# Shaping an antibody against a Xanthomonas antitoxin-like protein

The target is a Xanthomonas protein containing an antitoxin Xre/MbcA/ParS-like toxin-binding domain. Its site combines largely hydrophobic helical surfaces with nearby loops and a charged tail at the end of the sequence shown.

Target sequence: MPSHPVPAPGQDAAILQLAGLLVPSQEATRWFHHDPIHELGGWTAAQLSRMQRQTQVIAFLQAVLRGERD

Starting antibody Fv, heavy and light variable domains: VH: EVQLVQSGAEVKKPGESLKISCKGSGYNLDNSMYGWVRQMPGKGLEWMGDILLAFSYITYSEKFKVQVTISADKSISTAYLQWSSLKASDTAMYYCARRNVMGLQGRGTYTEYWGQGTLVTVSS VL: DIVMTQTPLSLSVTPGQPASISCRSSQSLLGVNGDSILHWYLQKPGQSPQLLIYKASNRYSGVPDRFSGSGSGTDFTLKISRVEAEDVGVYYCSQHREYPFTFGQGTKVEIK

The structures and binding outcomes here are all computational predictions from a modelled interface, not measurements. Residues are numbered sequentially along each chain, not by an antibody scheme. Each step alters the current lead, the best design so far, and is compared with it.

## The heavy-chain loops

What happens when heavy Leu52 goes to Phe and light Tyr54 to Ser? The variant ranks worse and is set aside. Heavy Leu52, in CDR-H2, rests against target Leu21, while light Tyr54, in the framework, only grazes target Asp70. The variant has no reliable modelled pose, so the cause is unclear.

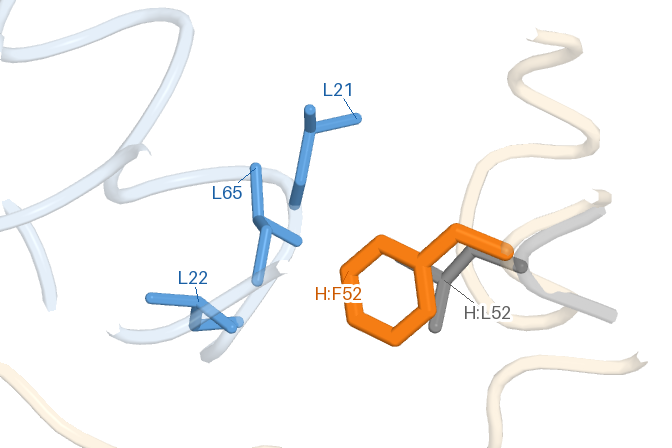
Heavy Leu52 to Phe, overlaid on the lead's pose, with the old side chain gray, the new one orange, and target Leu21, Leu22 and Leu65 blue. The close-ups each come from a single predicted structure, whose polar contacts are dashed; the text follows the consensus of the predictions, so the two can differ.

How does changing heavy Met102 to Ser, in CDR-H3, fare? It ranks about the same, so the lead stands. Methionine lies against target Arg69 and Asp70; serine keeps the Arg69 contact and hydrogen-bonds to that residue's backbone. The new bond may offset the lost packing.

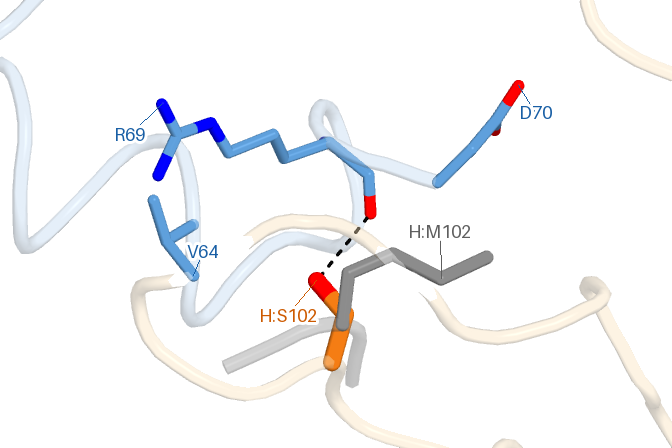
Heavy Met102 to Ser, beside target Val64, Arg69 and Asp70.

What does changing heavy Phe55 to Lys do in CDR-H2? It gives a far better predicted binder, which becomes the current lead. Both side chains touch target Leu21, but lysine adds a hydrogen bond to the backbone of target Gly20. Its carbon chain probably preserves the packing while its amine reaches a carbonyl that phenylalanine cannot satisfy.

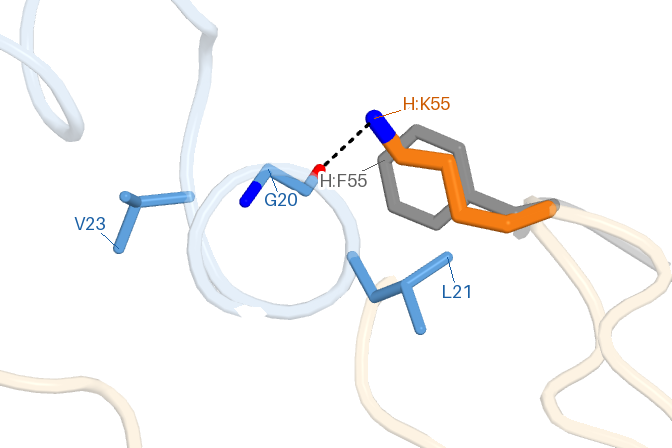
Heavy Phe55 to Lys, beside target Gly20, Leu21 and Val23.

What follows from changing heavy Leu104 to Asp, in CDR-H3? This is predicted to impair binding severely and is dropped. Leucine nestles among target Ala19, Leu22, Val23 and Trp31, with a backbone hydrogen bond to target Arg69. No dependable pose emerges for aspartate, but burying a charge in that hydrophobic pocket is likely costly.

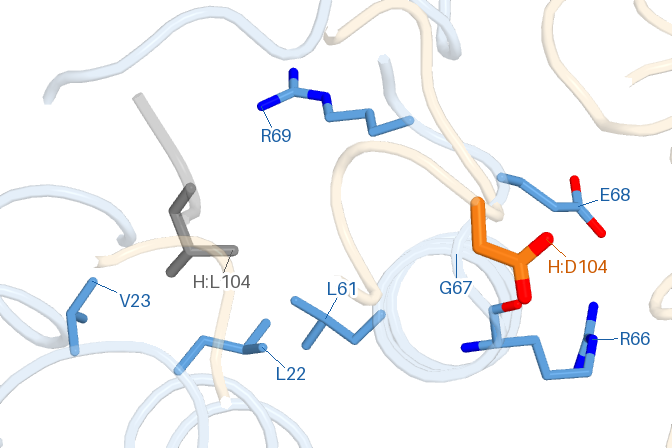
Heavy Leu104 to Asp, overlaid on the lead's pose near target Leu22, Val23, Leu61 and Arg69.

## Both chains along the helices and tail

What if heavy Met102 to Ser comes with light Asn33 to Gly, in CDR-L1? The pair ranks better, and both changes are carried forward. Serine again touches target Arg69 and gives up Asp70. Light Asn33 brushes target Glu39 and Glu68, whereas glycine brushes only Glu39. Serine alone makes little difference on the starting design, which hints at glycine or the combination, but these contacts do not explain the gain.

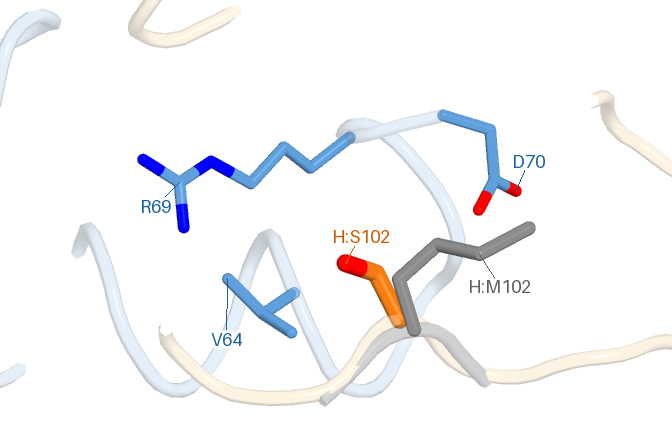
Heavy Met102 to Ser, with target Val64, Arg69 and Asp70.

How do heavy Lys55 to Phe and light Phe101 to Glu fare together? They are predicted to destabilize the complex greatly, and neither is kept. In the lead, heavy Lys55 bonds to target Gly20, and light Phe101, in CDR-L3, lies against target Arg66. The variant cannot be placed with confidence. Undoing the earlier lysine gain could account for the drop, so glutamate's share is unknown.

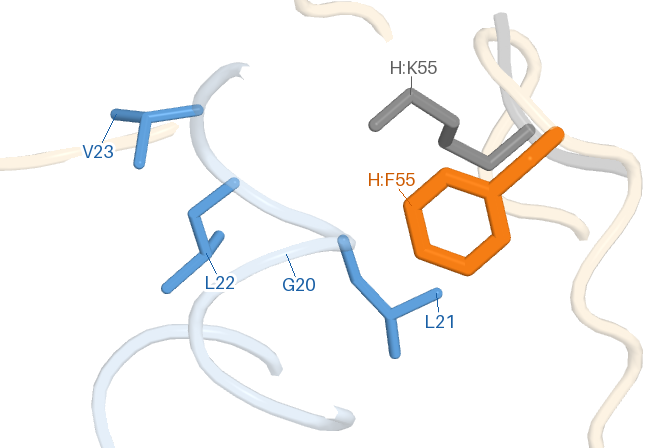
Heavy Lys55 to Phe, overlaid on the lead's pose by target Gly20, Leu21, Leu22 and Val23.

What about heavy Lys55 to Ile with light Ile37 to Arg? The variant ranks far worse and is discarded. Isoleucine has no amine to bond with target Gly20, and arginine replaces a compact CDR-L1 side chain that sits against target Glu68. Either could matter, and there is no trustworthy pose to consult.

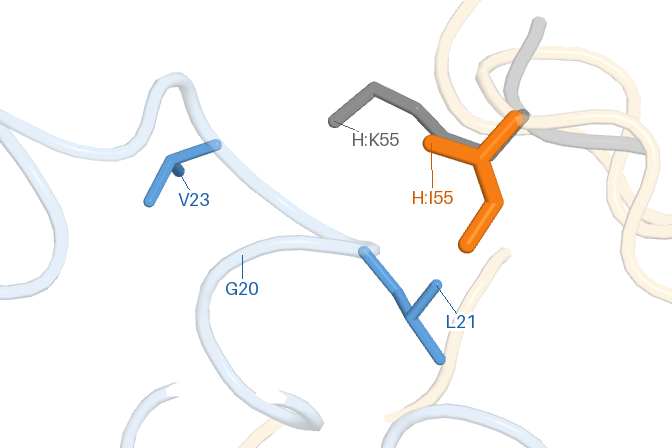
Heavy Lys55 to Ile, overlaid on the lead's pose by target Gly20, Leu21 and Val23.

## The light chain at target Arg66 and Glu68

What does light Ile37 to Leu do alone? It makes a poorer predicted binder, so isoleucine stays. Both isomers contact target Glu68, leaving the loss unexplained, though isoleucine's branching near the backbone may fit this space more closely.

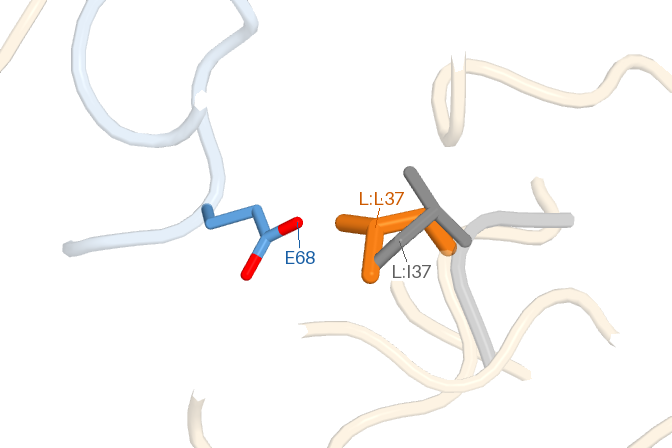
Light Ile37 to Leu, beside target Glu68.

What happens with light Ile37 to Ser and light Tyr99 to Phe? Predicted binding is sharply impaired, and the lead is unchanged. Serine scarcely reaches target Glu68, while phenylalanine, in CDR-L3, keeps tyrosine's contact with target Arg66. Light Arg97 gains a salt bridge to target Glu68, but heavy Arg99 lets go of target Arg66, and light Val32 of target Phe60. Looser packing is a plausible cause, though neither change is isolated.

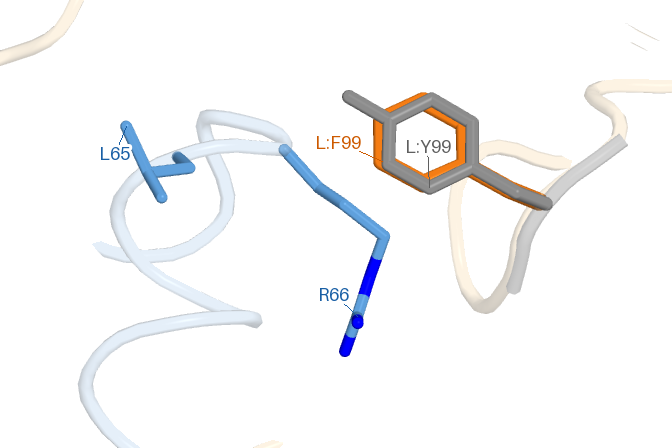
Light Tyr99 to Phe, beside target Leu65 and Arg66.

How about light Ile37 to Lys with light Tyr99 to Glu? This pair ranks far worse and is not kept. In place of the old packing, lysine hydrogen-bonds to the backbone of target Glu68 and glutamate forms a salt bridge with target Arg66. Other contacts appear too, but heavy Arg99 loses its bond to target Leu65 and its packing against Arg66, and heavy Ser102 leaves target Arg69. The new polar links apparently fail to repay what is lost.

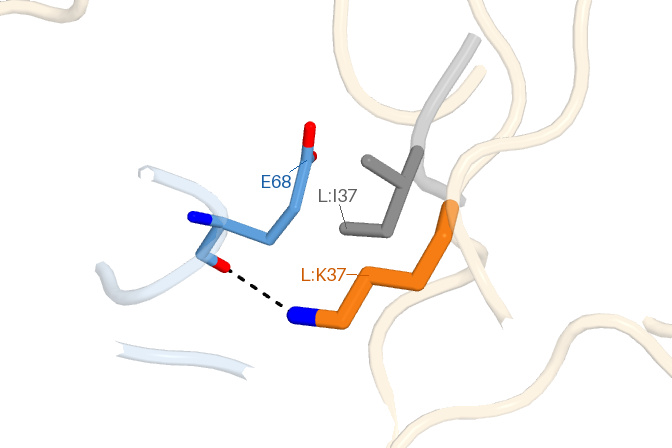
Light Ile37 to Lys, beside target Glu68.

## CDR-H3 between the pocket and the tail

What comes of changing heavy Ser102 to His? Predicted binding is essentially unchanged, and serine remains. The contact shifts from target Arg69 to Asp70. With methionine and serine also ranking alike, this position seems tolerant.

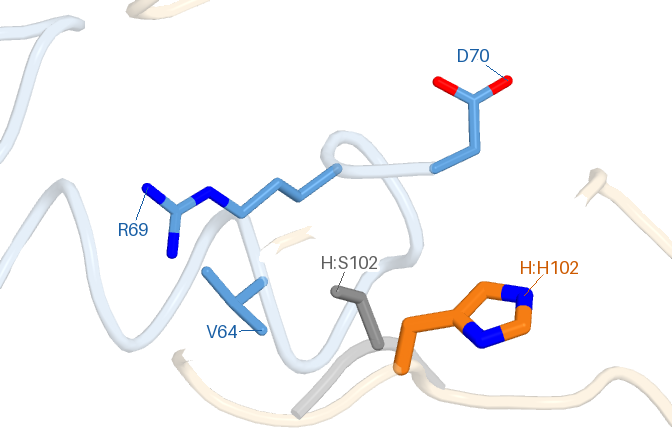
Heavy Ser102 to His, near target Val64, Arg69 and Asp70.

How does heavy Gly108 to His compare? It ranks about level with the lead and is not adopted. Histidine leans on target Asp70, which glycine only skims, and heavy Leu104 now reaches target Leu61. Extra contact need not bring a predicted gain.

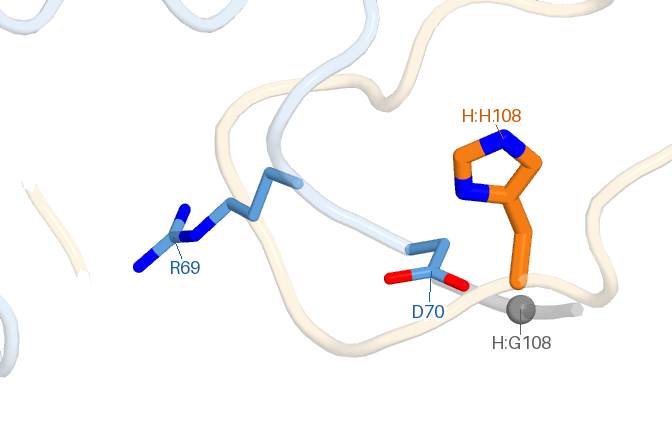
Heavy Gly108 to His, near target Arg69 and Asp70.

What do heavy Leu104 to Met and heavy Tyr110 to Arg do together? They are predicted to stabilize the complex, and both enter the current lead. Methionine retains leucine's contacts and adds target Leu61. Where tyrosine hardly meets target Gly67 and Asp70, arginine presses against Asp70 in a salt bridge. Heavy Ser102 also gains hydrogen bonds to target Asp70, although heavy Arg99 loses one to target Arg66. Charge pairing, fuller pocket filling or both may be responsible.

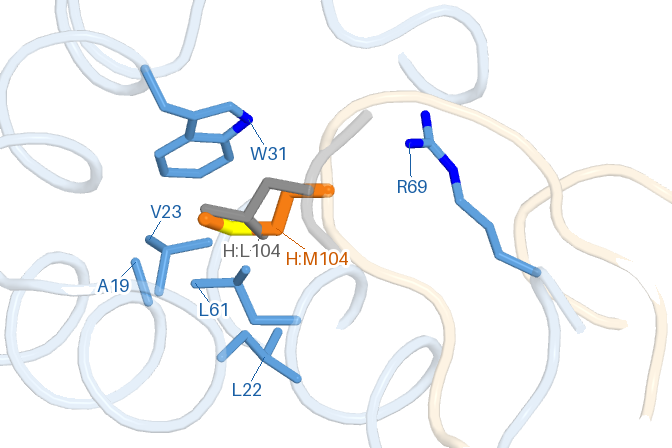
Heavy Leu104 to Met, among target Ala19, Leu22, Val23, Trp31 and Leu61.

What if heavy Met104 goes to Leu and heavy Gln105 to Arg? The result is a comparable predicted binder, so the lead holds. Leucine makes the same contacts as methionine here. Glutamine only grazes target Arg69, while arginine forms salt bridges with target Glu27 and target Asp35. These may give little net benefit because charged groups must shed water to pair.

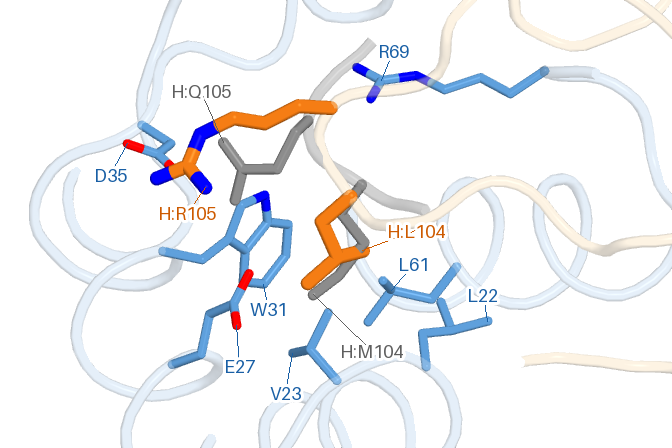
Heavy Met104 to Leu and Gln105 to Arg, with target Leu22, Glu27, Trp31, Asp35 and Arg69.

What results from heavy Val101 to Trp with heavy Gly106 to Arg? The variant is a much poorer predicted binder and is dropped. Valine sits against target Leu22 and Val64; tryptophan keeps Leu22 and bonds to its backbone but loses Val64. Arginine settles against target Arg69, which glycine barely reaches. Meanwhile heavy Asn31 loses its bond to target Leu22, and heavy Ser102 loosens its grip on the tail. Added bulk or reduced flexibility may distort the loop.

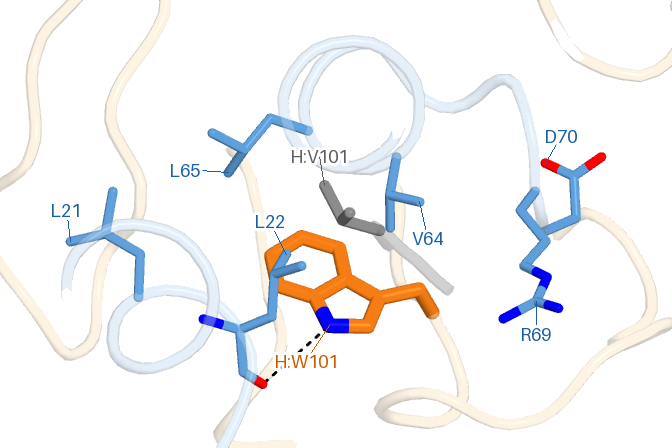
Heavy Val101 to Trp, near target Leu21, Leu22, Val64 and Leu65.

How do heavy Met104 to Leu and heavy Gly108 to His fare? They leave the ranking about where it is, and neither is kept. Leucine holds the pocket apart from target Leu61. Histidine trades glycine's backbone hydrogen bond with target Arg69 for glancing contact with the tail. Those two contacts appear dispensable here.

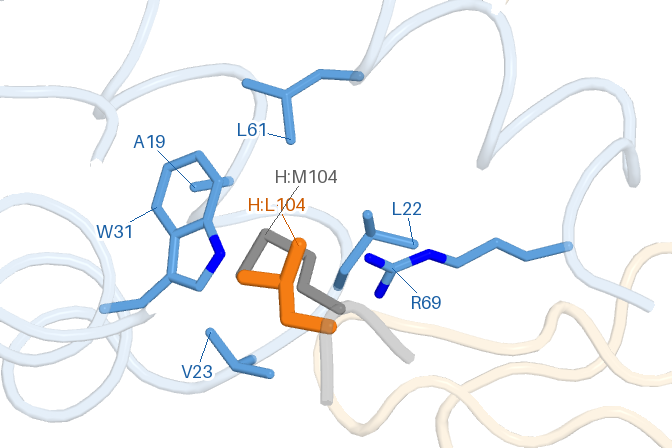
Heavy Met104 to Leu, among target Ala19, Leu22, Val23, Trp31 and Leu61.

## The whole interface

The best design carries heavy Phe55 to Lys, Met102 to Ser, Leu104 to Met and Tyr110 to Arg, plus light Asn33 to Gly. It ranks far better than the start, and its interface is modelled with confidence.

Final sequence: VH: EVQLVQSGAEVKKPGESLKISCKGSGYNLDNSMYGWVRQMPGKGLEWMGDILLAKSYITYSEKFKVQVTISADKSISTAYLQWSSLKASDTAMYYCARRNVSGMQGRGTRTEYWGQGTLVTVSS VL: DIVMTQTPLSLSVTPGQPASISCRSSQSLLGVGGDSILHWYLQKPGQSPQLLIYKASNRYSGVPDRFSGSGSGTDFTLKISRVEAEDVGVYYCSQHREYPFTFGQGTKVEIK

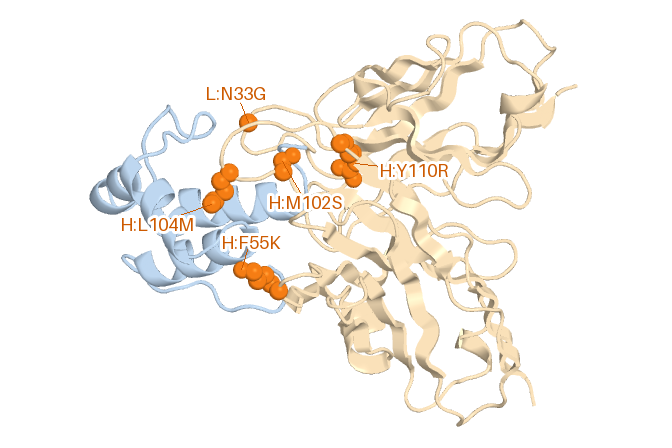
The final complex, with the target pale blue, the binder pale orange and side chains that differ from the start as orange spheres.

The predictions favor a hydrophobic side chain, leucine or methionine, at heavy 104 in the pocket around target Leu22 and Trp31. They favor lysine at heavy 55, where it both covers target Leu21 and bonds to the Gly20 backbone, and isoleucine at light 37 against target Glu68. Evidence from paired changes, which is less certain, supports heavy Arg110 opposite target Asp70, compact heavy Val101 and Leu52 on the helices, glycine at light 33, and aromatic light Tyr99 and Phe101 against target Arg66. Heavy 102 and 108 tolerate the alternatives tried.

The same predictions argue against aspartate in the pocket and, more tentatively, against bulk at heavy 101 or 106 and charged replacements for the light-chain packing residues. A new salt bridge is not enough by itself to make a better predicted binder, especially when the packing around it is lost.